# Side chains at the interface of a nanobody and a DUF104 protein

A tryptophan sits on a helix of our target, a DUF104 domain-containing protein from Caldivirga, in a site that also takes in strands and a serine-rich loop. The binder is a nanobody with three binding loops, CDR1 to CDR3. Every structure and binding effect described here is predicted by computation, not measured.

Target: MLVVSVSYDKLRRVASSHPAYRLIEEGDRVEVLFYPPTEDSASSTSDFERDYSETVVRIIGVRRGDVVEFTEAFVERGNERRRLSLDELELWVNEIEWLA

Starting nanobody: QVQLQESGGGLVQAGGSLRLSCTTSGFTLRVFKMSWFRQAPGEEREFVGAIEWSDGRTYYADSVKGRFTISRDNAKNTFYLQMNSLKTEDTAVYYCAALGTDEDSPDSPSLGFYWGQGTQVTVSS

Numbering runs sequentially along each chain, not by an antibody scheme. Each mutant is made from, and compared with, the best design so far, called the template.

1. Take phenylalanine in place of Leu111, in CDR3. The starting design cannot be placed reliably on the target, so the leucine's contacts are unknown. Is the edit positive, negative or null for affinity? Prediction: strongly positive, most likely. The ring lies against the target's Phe34, Pro36, Thr55, Val57 and Trp92, with a backbone hydrogen bond to Arg82. A broad aromatic side chain probably fills this largely nonpolar patch better. This mutant becomes the template.

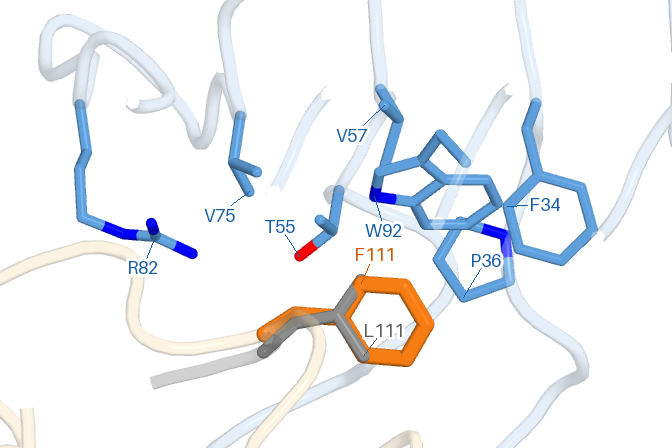
Phenylalanine (orange) in place of Leu111 (gray), with target residues in blue, including Phe34, Pro36, Val57 and Trp92. Dashes in these pictures mark polar contacts in a single prediction; a bond that most other predictions lack is treated as absent in the text.

2. In CDR1, Phe32 rests on the target's Pro37. With tyrosine in place of Phe32, is it a gain, a loss or a wash? Prediction: a wash. The binder shifts, and the tyrosine only grazes target Glu39. The added hydroxyl seems to offer no advantage, and the template stays.

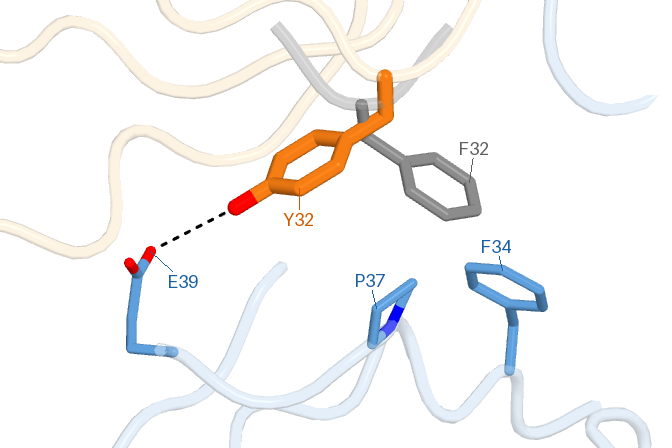
Tyrosine in place of Phe32, with target Phe34, Pro37 and Glu39.

3. CDR3's Pro109 touches target Val75, Glu80, Arg81 and Arg82, with a backbone hydrogen bond to the last. Gain, loss or no change from glutamine in place of Pro109? Prediction: loss. Glutamine keeps that bond and adds one to Glu80's backbone, but gives up packing against Val75 and Arg82. Nonpolar contact may matter more here than another hydrogen bond.

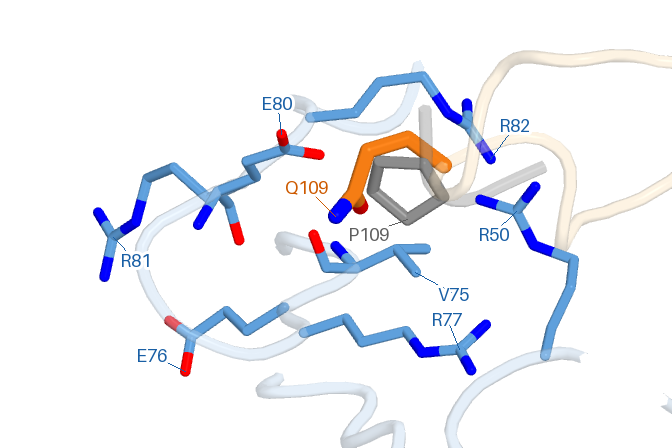
Glutamine in place of Pro109, with target Val75, Glu80, Arg81 and Arg82.

4. Arg30, in CDR1, leans on the target's Tyr52. Is binding lost with tyrosine in place of Arg30? Prediction: yes, binding declines. The tyrosine meets target Glu39 instead, the pose moves, and target Glu88 loses a backbone hydrogen bond with binder Phe113 and contact with binder Trp115. Those distant losses may account for the cost.

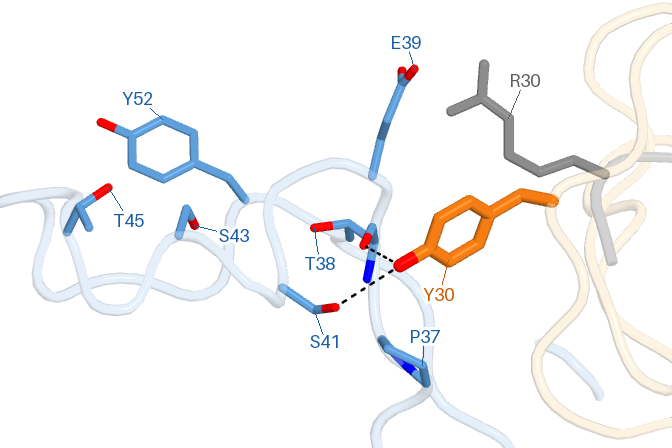
Tyrosine in place of Arg30, with target Pro37, Glu39 and Tyr52.

5. Now combine glycine in place of Ser54 in CDR2 with leucine in place of Thr101 and aspartate in place of Ser108 in CDR3. The serines brush target Ser41 and Glu80 respectively, while the threonine sits against Tyr52. Is the set enhancing, neutral or detrimental? Prediction: severely detrimental. No dependable pose emerges. Aspartate might repel Glu80, but no single edit can be blamed.

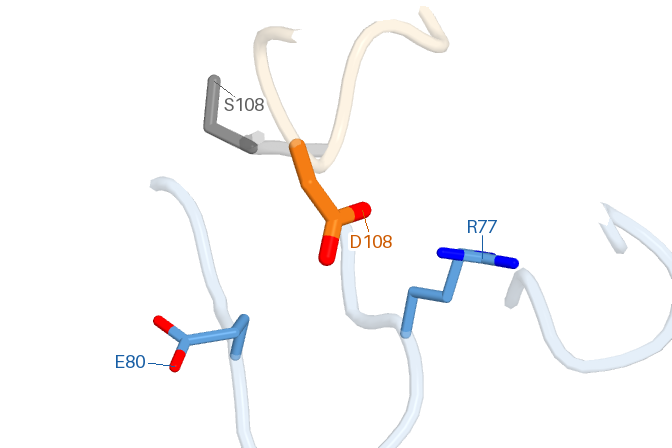
Aspartate in place of Ser108, with target Arg77 and Glu80.

6. CDR3's Phe113 nestles against the target's helical Glu88, Leu91 and Trp92, with a backbone hydrogen bond to Glu88. With methionine in place of Phe113, does the nanobody bind more or less avidly? Prediction: far less avidly, it seems. Its placement becomes uncertain. Methionine is nonpolar too, so the ring's flat, rigid shape probably matters.

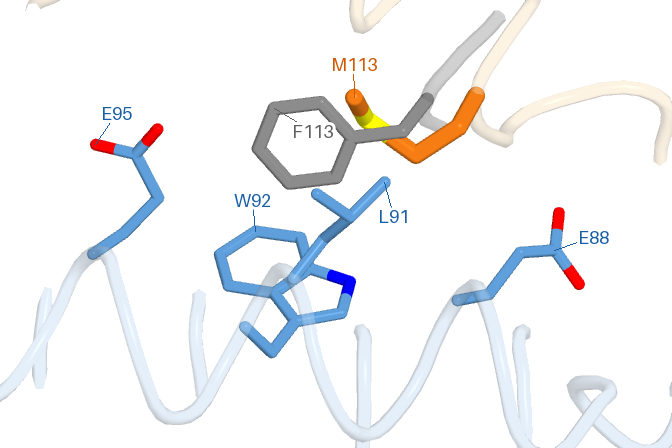
Methionine in place of Phe113, with target Glu88, Leu91, Trp92 and Glu95.

7. Consider tyrosine in place of Glu103, isoleucine in place of Asp107 and serine in place of Phe113, all in CDR3. The two acids skim target Thr45 and Glu80 respectively, and Phe113 lies on the helix. Positive, negative or null? Prediction: strongly negative, most likely. The complex cannot be modelled with confidence. Losing the ring is a plausible cause, though this mutant does not isolate it.

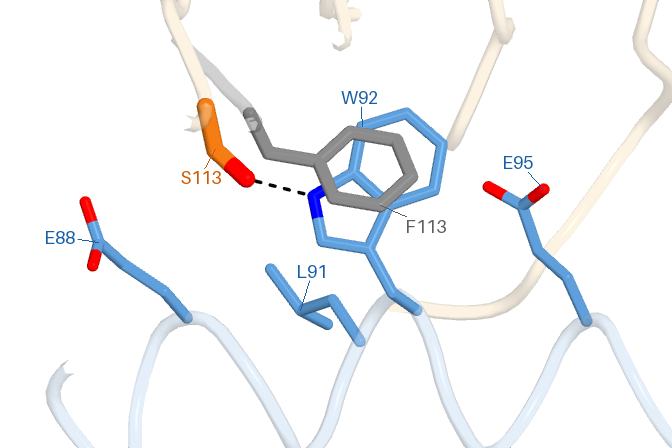
Serine in place of Phe113, with target Glu88, Leu91, Trp92 and Glu95.

8. Return to the binder's Phe111, seated among target Phe34, Pro36, Val57 and Trp92. Is arginine in place of Phe111 a gain, a loss or a wash? Prediction: a large loss. No trustworthy pose remains. Presumably this nonpolar patch cannot repay the cost of stripping water from a charged group.

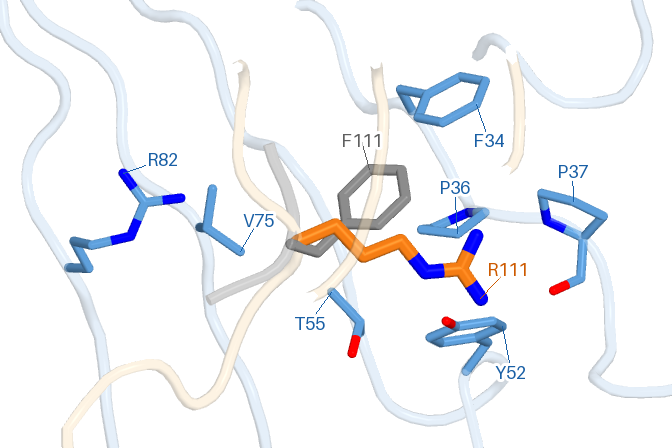
Arginine in place of Phe111, laid onto the template's pose, with target Phe34, Pro36, Tyr52 and Arg82.

9. The binder's Ser108 scarcely reaches target Glu80. Gain, loss or no change from proline in place of Ser108? Prediction: loss. Proline contacts target Arg82 and the pose shifts. Salt bridges form to target Asp87 and Arg77, but binder Asp107 nears the like-charged Glu80, binder Phe111 leaves target Thr55, and binder Phe113 loses its bond to target Glu88. In this template, the rearrangement apparently costs more than it returns.

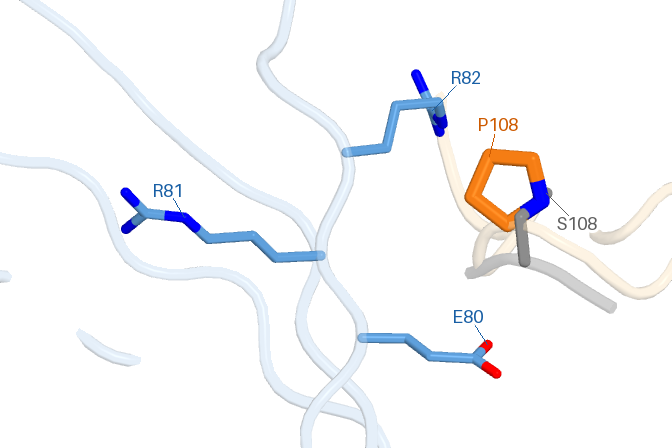
Proline in place of Ser108, with target Glu80, Arg81 and Arg82.

10. The binder's Phe113, recall, covers target Glu88, Leu91 and Trp92. Is binding lost with serine in place of Phe113 alone? Prediction: yes, it declines steeply. The nanobody finds no convincing position, so this edit suffices without its companions from mutant 7. As with methionine, the likely lesson is that the helix suits a ring.

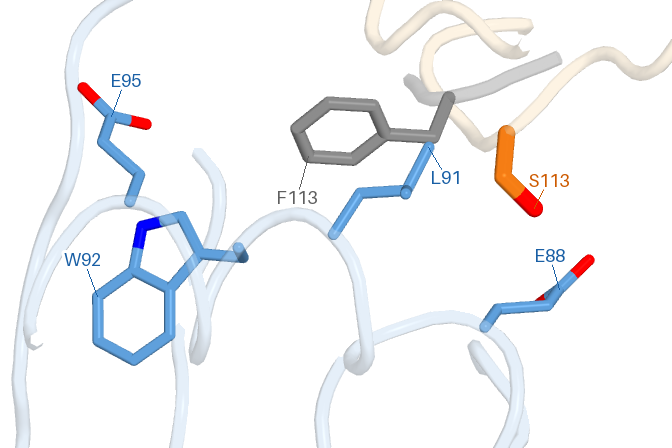
Serine in place of Phe113, beside the target's Glu88, Leu91 and Trp92.

11. The binder's Pro109 lies along the target strands, at Val75 and Glu80 through Arg82. Is leucine in place of Pro109 enhancing, neutral or detrimental? Prediction: enhancing. Leucine touches Val75, Glu80 and Arg81, reaches target Glu76 and keeps the backbone bond to Arg82. It probably extends nonpolar contact in a way glutamine cannot. We carry it forward in the template.

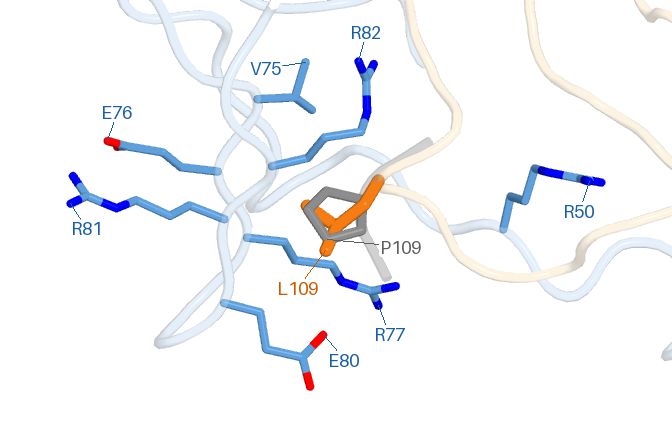
Leucine in place of Pro109, with target Val75, Glu76, Glu80 and Arg82.

12. Take serine in place of Lys33 in CDR1, with aspartate in place of Thr101 and proline in place of Ser108. In the current template, Lys33 forms a salt bridge with target Glu95, Thr101 hydrogen-bonds to target Tyr52, and Ser108 touches Tyr52 and bonds to target Arg77. Does the mutant bind more or less avidly? Prediction: more avidly, it seems. Ser33 hydrogen-bonds to Glu95, Asp101 keeps the Tyr52 bond and adds a salt bridge to target Arg50, and Pro108 makes only glancing contacts. The new charge pair may help, but the credit cannot be divided. All three edits enter the template.

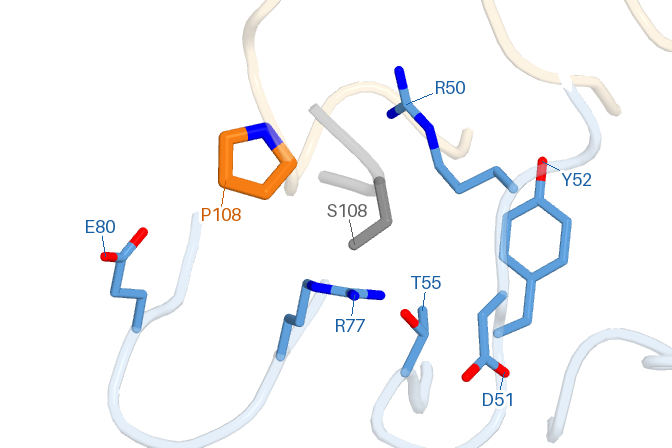
Proline in place of Ser108, with target Arg50, Tyr52, Arg77 and Glu80.

13. Gly112, between the CDR3 phenylalanines, lightly touches target Arg82 and Glu88. How would you rate leucine in place of Gly112: positive, negative or null? Prediction: strongly negative, most likely. Leucine rests on Arg82, but binder Leu99 loses target Phe34, and binder Trp115 loses target Asp87 and Glu88. Glycine's small size or flexibility probably lets the surrounding residues settle.

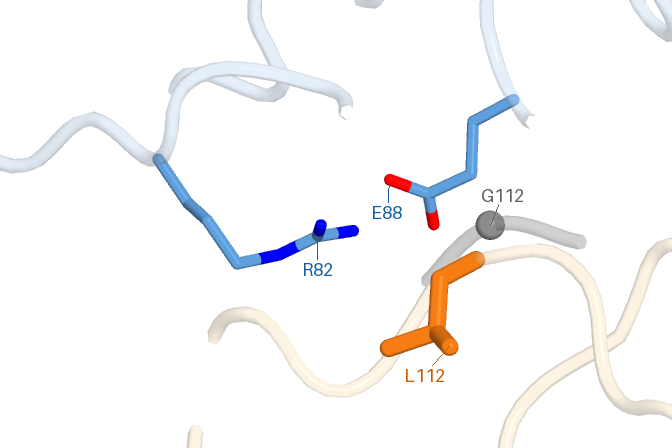
Leucine in place of Gly112, with target Arg82 and Glu88.

14. The binder's Pro108 just brushes target Arg50, Arg77 and Glu80. A quick check on tyrosine in place of Pro108: gain, loss or wash? Prediction: a wash. The ring lies against Arg77 and contacts appear elsewhere, without evident benefit. This position may be peripheral, and we keep the template.

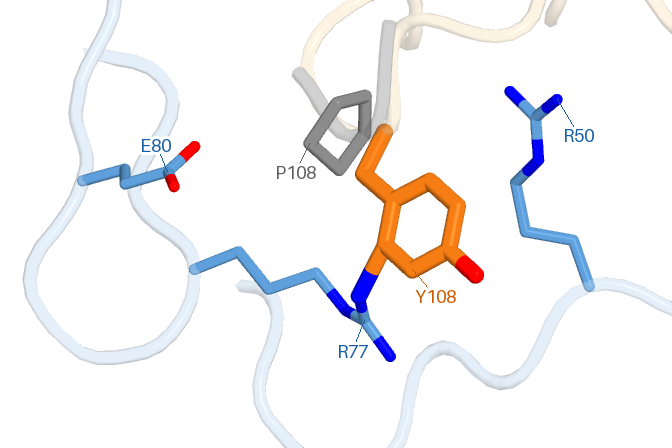
Tyrosine in place of Pro108, with target Arg50, Arg77 and Glu80.

15. CDR3's Glu103 now hydrogen-bonds to Ser44 in the target's loop. Gain, loss or no change from glutamine in place of Glu103? Prediction: essentially no change. Glutamine touches target Ser46 instead, suggesting that the charge is dispensable. The template stands.

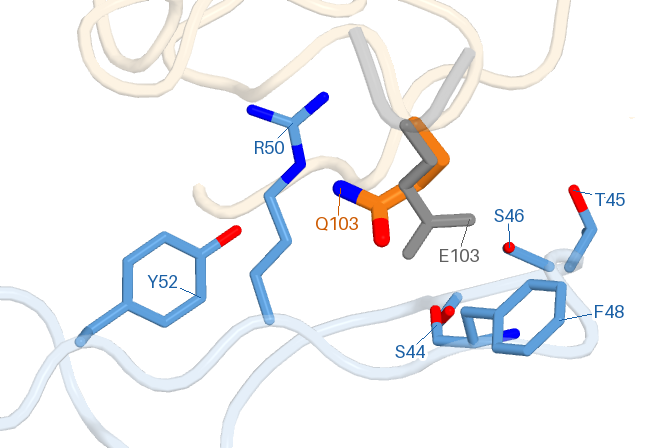
Glutamine in place of Glu103, with target Ser44, Thr45 and Ser46.

16. Ala50, in CDR2, sits against the target's Trp98. Is binding lost with aspartate in place of Ala50? Prediction: yes, it declines sharply. Both the aspartate and binder Glu52 lie near target Glu95, and binder Glu103 loses its bond to target Ser44. Trading a nonpolar contact for crowded negative charges is the likely trouble.

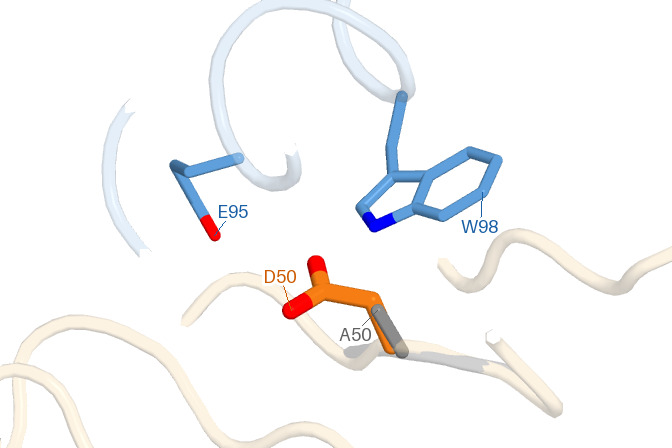
Aspartate in place of Ala50, with target Glu95 and Trp98.

17. The binder's Asp101 pairs with target Arg50 and hydrogen-bonds to Tyr52. Would you class proline in place of Asp101 as enhancing, neutral or detrimental? Prediction: severely detrimental. There is no reliable pose to inspect. Proline's side chain can supply neither interaction, and its ring may also distort CDR3.

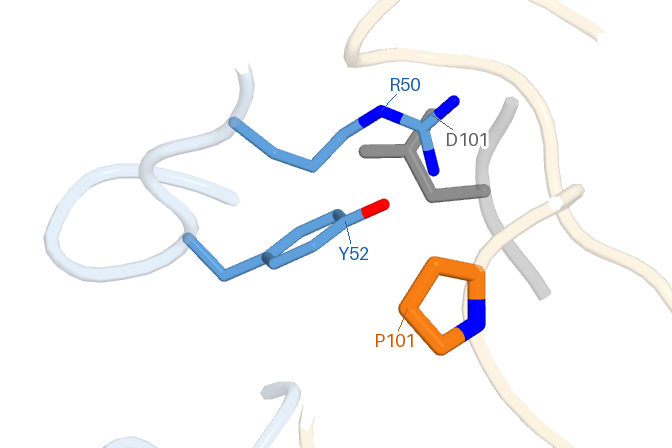
Proline in place of Asp101, with target Arg50 and Tyr52.

18. Combine proline in place of Asp101, asparagine in place of Pro108 and isoleucine in place of Leu109. Asp101 engages target Arg50 and Tyr52, Pro108 makes faint contacts, and Leu109 spans the target strands around Val75 and Arg82. Is binding more or less avid? Prediction: far less avid, it seems. The pose is again uncertain. Proline at 101 could explain this alone, so we learn little about the other two edits.

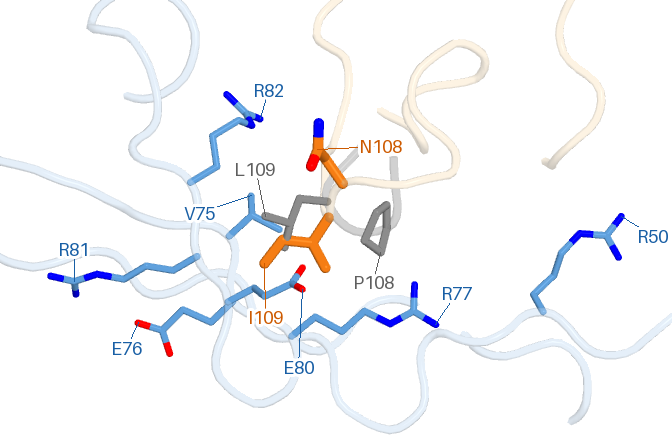
Isoleucine in place of Leu109 and asparagine in place of Pro108, with target Val75, Arg77, Glu80 and Arg82.

The best design overall is mutant 12, which differs from the start by Ser33, Asp101, Pro108, Leu109 and Phe111. It is predicted to bind far better than the starting design, and its modelled interface is moderately confident.

Final nanobody: QVQLQESGGGLVQAGGSLRLSCTTSGFTLRVFSMSWFRQAPGEEREFVGAIEWSDGRTYYADSVKGRFTISRDNAKNTFYLQMNSLKTEDTAVYYCAALGDDEDSPDPLSFGFYWGQGTQVTVSS

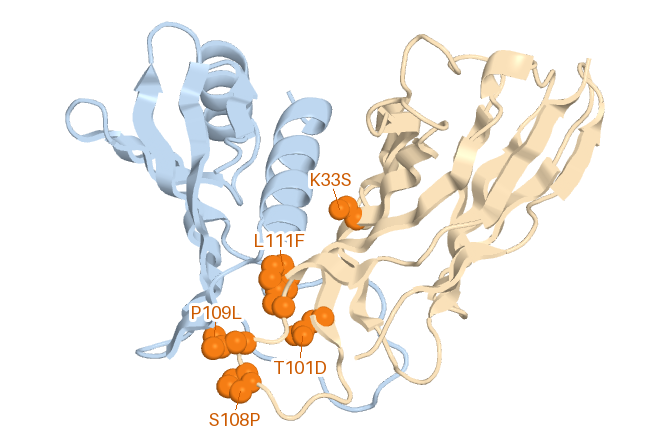
The whole final complex, with the target pale blue, the binder pale orange and side chains that differ from the start as orange spheres.

So what does this target want? The predictions favor a CDR3 with phenylalanine at 111 for the patch around target Phe34, Pro36, Val57 and Trp92, another at 113 for target Leu91 and Trp92, and glycine between them. They favor nonpolar leucine at 109 along the strands, where the backbones of 109 and 111 both bond to target Arg82. Aspartate at 101 appears to suit target Arg50 and Tyr52, though its advantage over threonine is never isolated. Outside CDR3, they favor keeping arginine at 30 against target Tyr52 and a small, uncharged residue at 50 against target Trp98.

Binder positions 32, 103 and 108 tolerate some variation, although proline at 108 is unfavorable alone in an earlier template. The predictions argue against positive charge at 111, loss of the ring at 113, bulk at 112, glutamine at 109, proline at 101 and an acid at 50 beside the target's Glu95.